# Covering a strand edge and a helix on ferric uptake regulation protein

This site on ferric uptake regulation protein poses a double problem: a strand edge offers backbone hydrogen bonds, while a neighbouring helix mixes greasy and charged side chains. A 93-residue minibinder meets them with its own strand and helix. All structures and outcomes here are computed, not measured.

Target: MPTVTVSSLSAVRVAALRSALEQAGYRLTPQRYWIAEIFEGLAQGEHLSAIDLQRHLSDRQTPLSKSTIYRSLESLCHAAWLRCITLDRKQRCYELNREGTHYHLTCLHCQAVIEFLDDRVIHLSEGIADRYGFQLLNCQLLIMGICAACRY

Starting binder: MRIVVEEPSGSRAELVQDPDEPDLFTLTMNYPIEVTDMSGARVLVEVELRLRGRGDEATLRAFTQEWFDRFAVLLQRFVDERMAERDRLALGQ

The predicted pose of the binder on its target:
Amino acid sequence: MPTVTVSSLSAVRVAALRSALEQAGYRLTPQRYWIAEIFEGLAQGEHLSAIDLQRHLSDRQTPLSKSTIYRSLESLCHAAWLRCITLDRKQRCYELNREGTHYHLTCLHCQAVIEFLDDRVIHLSEGIADRYGFQLLNCQLLIMGICAACRY
Amino acid sequence: MRIVVEEPSGSRAELVQDPDEPDLFTLTMNYPIEVTDMSGARVLVEVELRLRGRGDEATLRAFTQEWFDRFAVLLQRFVDERMAERDRLALGQ
Repeated sequence: MPTVTVSSLSAVRVAALRSALEQAGYRLTPQRYWIAEIFEGLAQGEHLSAIDLQRHLSDRQTPLSKSTIYRSLESLCHAAWLRCITLDRKQRCYELNREGTHYHLTCLHCQAVIEFLDDRVIHLSEGIADRYGFQLLNCQLLIMGICAACRY
Repeated sequence: MRIVVEEPSGSRAELVQDPDEPDLFTLTMNYPIEVTDMSGARVLVEVELRLRGRGDEATLRAFTQEWFDRFAVLLQRFVDERMAERDRLALGQ
């Protein structure tokens, strides 16, 4: 028996996807929606190559040409909806970008994590980008340190 | 195109133009930050931004320099605030 297919995106997720694409200068098209829907159904940490994605689209009877797939993947990455990663330094793959405005400070010694919310980085980034006529597509922050307990 | 700004402290910013998408840039910044008033406490902050736009080399260098300078100030303050907040909460319990 084939596995259960992924359900469609909720109205909230569709609005978020449209907003992300529009902020990056793109429109939400059927092709971009179908691709985003496939990624929403993946488990956390799963990724697809363009070839894998093409197979998923064919299985759902929505086949797309390679050029349309690559353009859609690039638009979704530019919108920060997907992340483009390179596995084994040879194969380009894509995954759903599940990071938000939450930031993590990780202790390099004891692995303790402090989570926090802050929008100053994204706000500053948008301000500088706008001043120079650039569009901010994505902002990711990784903070690593040694916690007070480990320093004594 | 690749533009690099760095200081002897180890702080660095690098703006790289995508080879296939000339309007797409990736800005990567690394800051080794020493927490104010906490001797020996250091935090490494990595920032990655994806940007779409156009500019000549002089404009892109000024752009990269402004990000580098402004983020150094913001991130120092941010780290100091978060470390002070954590210490206050631990003491206040």

Each step makes swaps in the incumbent, the best binder so far, and is judged against it.

## The binder's helix and pairing strand

Step 1. Do L44E and F63L disrupt association with the target?

Prediction: No, association is essentially unaffected. Binder E44 keeps the backbone hydrogen bond to target M144. The smaller binder L63 loses target I128 but still meets Y132 and F134.

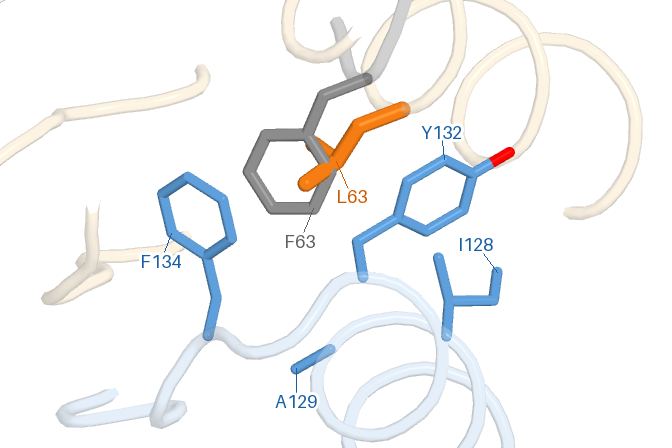
F63L beside target I128, Y132 and F134, with the old side chain gray, the new orange and target residues blue. Throughout, dashed lines are the polar contacts of just the one model drawn; the discussion ignores those that don't recur across predictions.

Step 2. How does F71Q affect recognition of the target?

Prediction: Recognition suffers. Binder F71 lies against target V121 and L124, whereas the variant cannot be placed reliably. A long, polar amide may suit this greasy patch poorly.

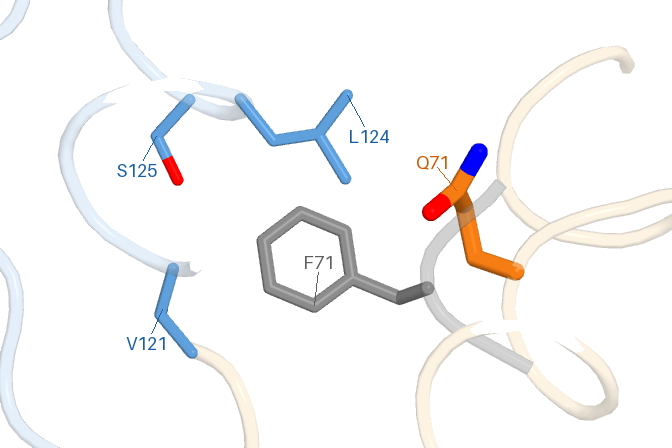
F71Q laid onto the earlier pose, near target V121, L124 and S125.

Step 3. Is binding better after R86F, or not?

Prediction: Better, yes. The arginine touches target I114; phenylalanine also reaches L105, I146 and C147, suggesting that a ring fits this nonpolar cluster better. R86F is carried forward.

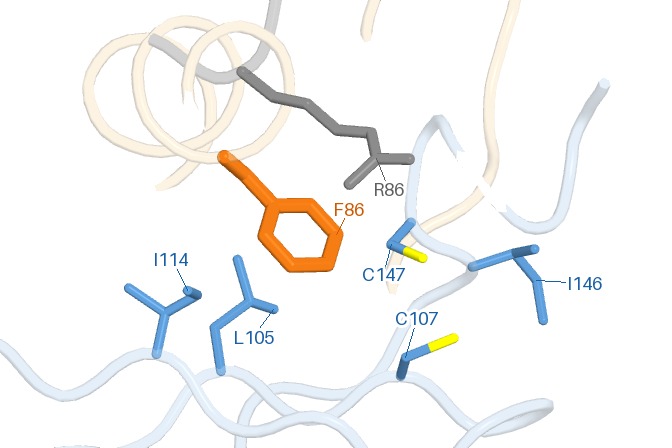
R86F among target L105, I114, I146 and C147.

Step 4. What happens to binding when the binder carries F63L alone?

Prediction: Binding probably stays level. Leucine again gives up target I128 and retains Y132 and F134, so the ring seems dispensable. The incumbent stands.

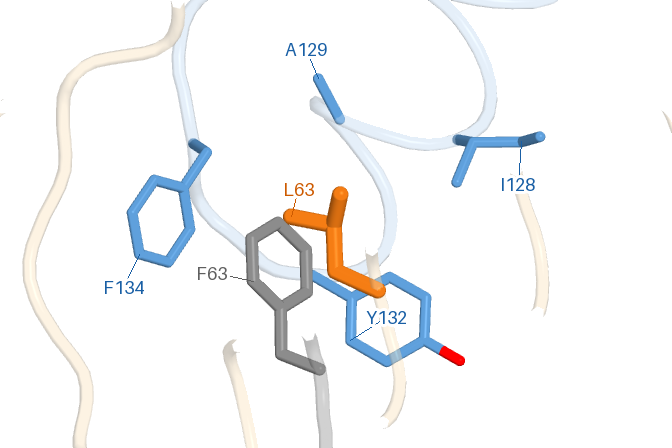
F63L near target I128, Y132 and F134.

## The strands and their helical neighbours

Step 5. Do L49Q and E66D disrupt association?

Prediction: No, association holds about steady. Binder Q49 trades target L141 for L136, C139 and a hydrogen bond to S125, which may offset its polarity. Binder D66 preserves the salt bridge to target R131 and hydrogen bond to Y132.

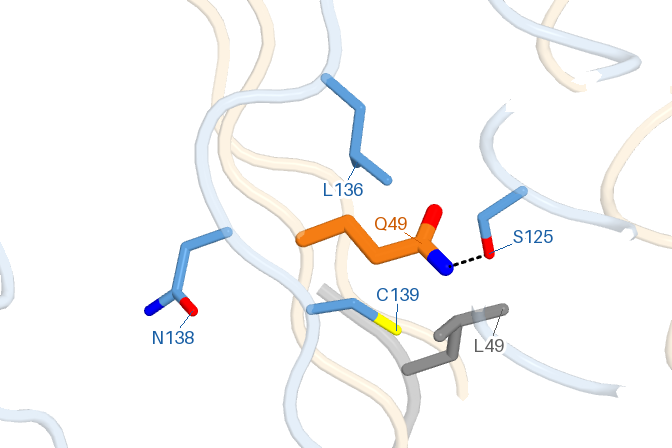
L49Q beside target S125, L136 and C139.

Step 6. What effect do D37L and L49F have on recognition?

Prediction: Recognition suffers greatly. Binder L37 forfeits the salt bridge to target R151, while binder F49 adds target V121 and C139 to L141. Lost charge pairing or crowding could be responsible; neither swap is isolated.

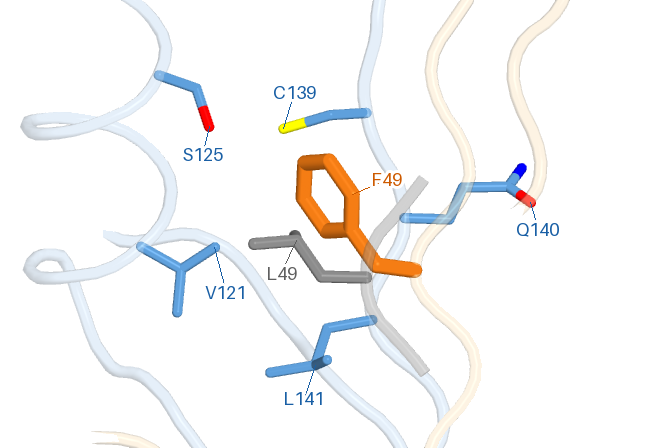
L49F among target V121, C139 and L141.

Step 7. Is binding better after L24T?

Prediction: Not better; about the same. Either side chain only grazes target L137, which probably explains the indifference.

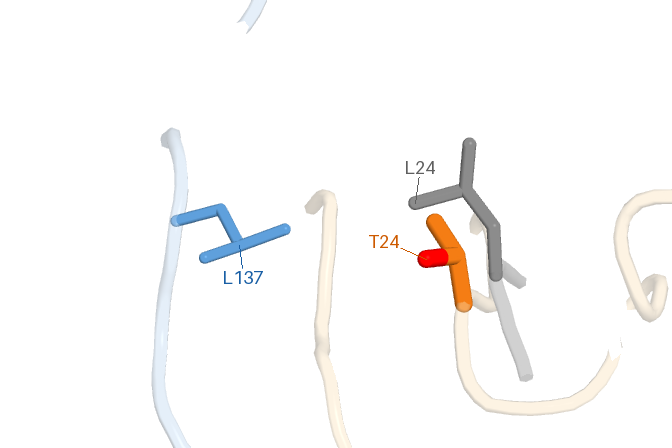
L24T near target L137.

Step 8. What happens to binding with E48V and F78Q?

Prediction: Binding probably stays level. Binder position 48 moves its backbone bond from target L142 to Q140. Binder Q78 loses target F116, L141 and I143, but a hydrogen bond to D118 may compensate.

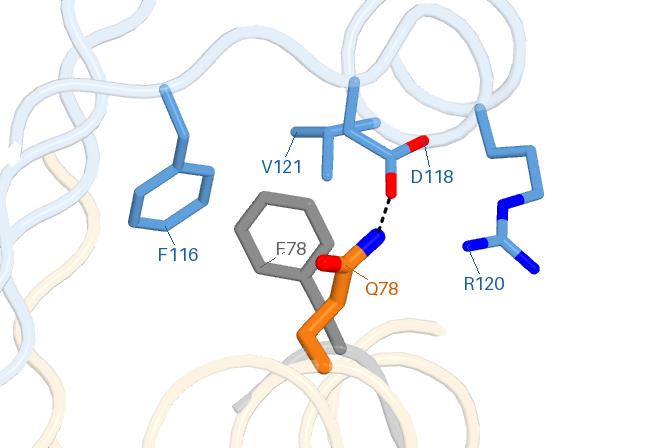
F78Q beside target F116 and D118.

Step 9. Do R50L and W67S disrupt association?

Prediction: No, association is promoted. Binder L50 keeps the backbone bond to target Q140 and removes a positive charge near target R92, possibly easing repulsion. Binder W67 covers target S125 and I128, whereas serine merely brushes I128. Both swaps join the incumbent, their contributions unresolved.

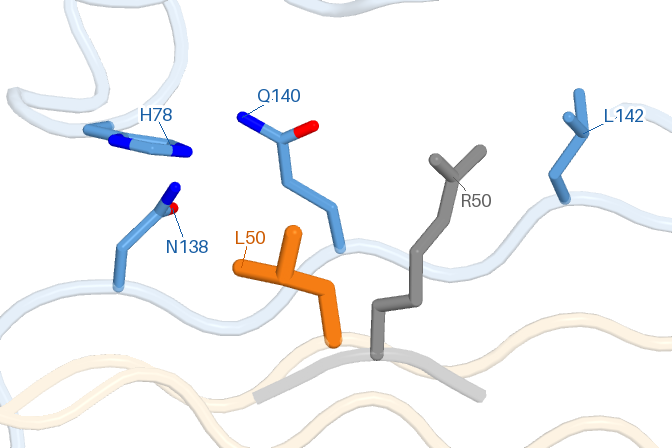
R50L near target N138, Q140 and L142.

## A loop and the helix's far end

Step 10. How do G55W and D87E affect recognition?

Prediction: Recognition suffers. Binder W55 rests on target F134, which glycine hardly reaches. Binder E87 loses aspartate's hydrogen bond to the target A148 backbone and its salt bridge to R151. The binder also shifts, so either swap could be responsible.

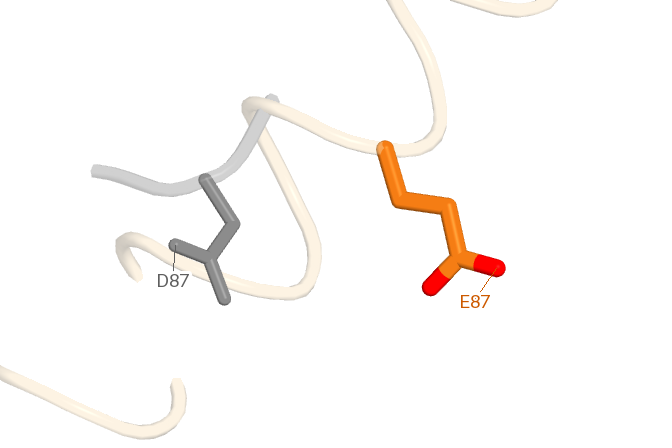
D87E, with no target residue close enough to draw.

Step 11. Is binding better after F78I and L89R, or not?

Prediction: Better, yes. Binder I78 keeps target D118 and exchanges L141 and I143 for F116. Binder R89 touches target I114, as leucine does. Nearby, binder R82 trades its salt bridge with target D118 for a hydrogen bond to the L117 backbone. These exchanges do not clearly explain the gain. Both swaps are kept.

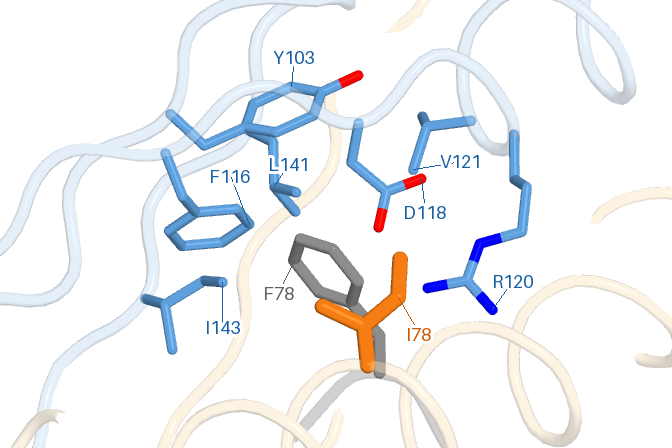
F78I among target F116, D118, L141 and I143.

Step 12. What happens to binding with L50R and F86M?

Prediction: Binding probably deteriorates. Binder M86 retains target L105, I114 and C147 but loses T106, C107, G145 and I146. Binder R50 keeps its backbone bond. Thinner coverage or the restored charge may be the cost.

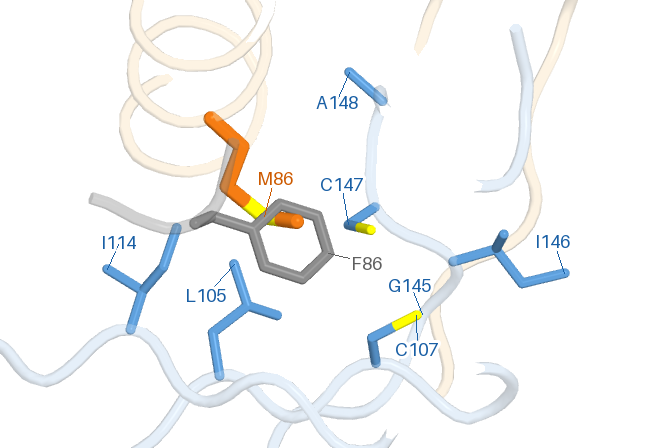
F86M among target L105, I114, I146 and C147.

## The strand edge and mid-helix

Step 13. Do E48L and R52V disrupt association?

Prediction: Yes, severely. In the incumbent, binder E48 pairs through its backbone with target L142, and binder R52 with target L137 and N138. The variant has no dependable placement, and since those bonds need no particular side chain, they leave the drop unexplained.

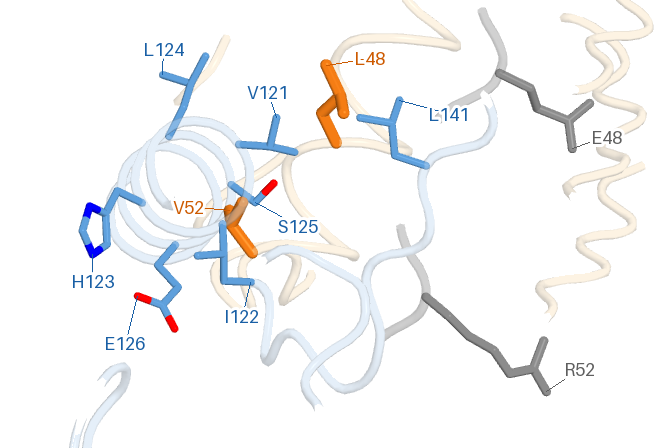
E48L and R52V laid onto the earlier pose, with target V121, S125 and L141.

Step 14. What does F71T do to recognition?

Prediction: Recognition looks essentially the same. Threonine keeps target L124 but loses V121 and S125. Its methyl group may suit this patch better than glutamine's amide, and new contacts, such as binder M29 with target I128, may compensate.

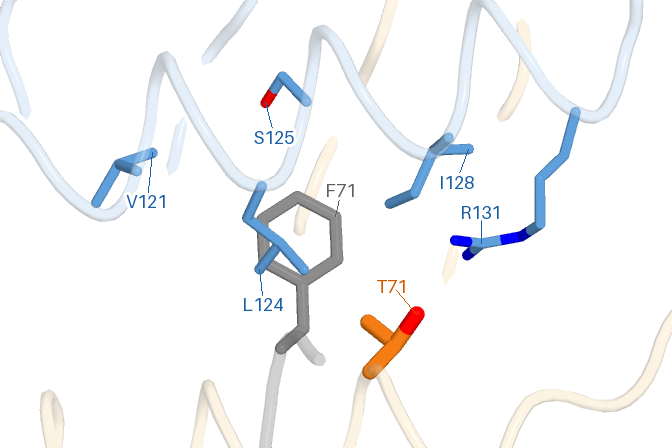
F71T beside target V121, L124 and S125.

Step 15. Is binding better after L50R and S67E?

Prediction: No, it is worse. Binder R50 keeps its backbone bond. Where serine skims target I128, binder E67 settles against it and bonds with target R131 and Y132, but binder E66 loses its own bridge to R131. Competing acids or the returning arginine could be responsible.

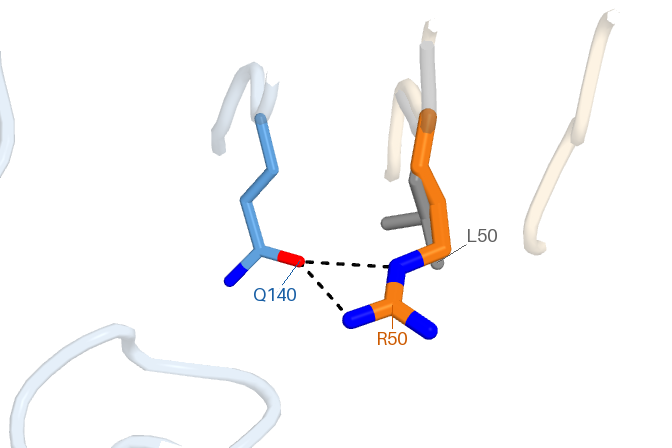
L50R beside target Q140.

## The whole interface

The best design comes from step 11. It carries R50L, W67S, F78I, R86F and L89R, ranks far above the start, and has a confidently predicted interface.

Final binder: MRIVVEEPSGSRAELVQDPDEPDLFTLTMNYPIEVTDMSGARVLVEVELLLRGRGDEATLRAFTQESFDRFAVLLQRIVDERMAEFDRRALGQ

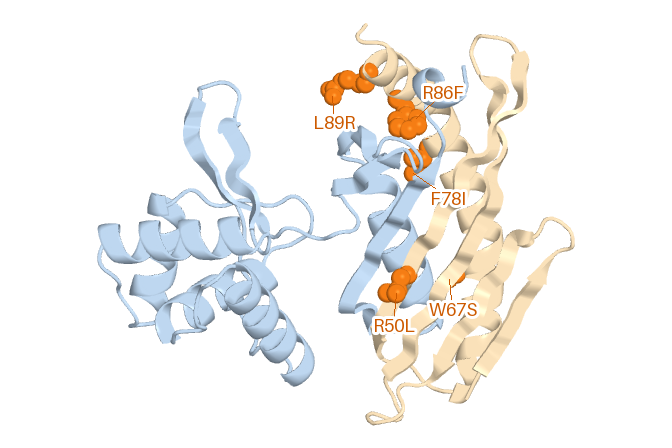
The final complex, with the target pale blue, the binder pale orange and side chains that differ from the start as orange spheres.

The predictions favor a binder strand whose positions 46, 48, 50, 52 and 54 pair with the target's backbone, beside a helix that sets F86 against target L105, I114, I146 and C147. They lean toward leucine over arginine at binder position 50, although that swap never occurs alone; S67, I78 and R89 likewise arrive only in pairs. Acids at binder positions 37 and 87 meet target R151, and either acid at binder position 66 serves target R131.

Binder position 63 accepts phenylalanine or leucine, and 71 phenylalanine or threonine. The predictions discourage glutamine at 71, the pair G55W and D87E, and both pairs that restore R50. Above all, they disfavor D37L with L49F, and E48L with R52V.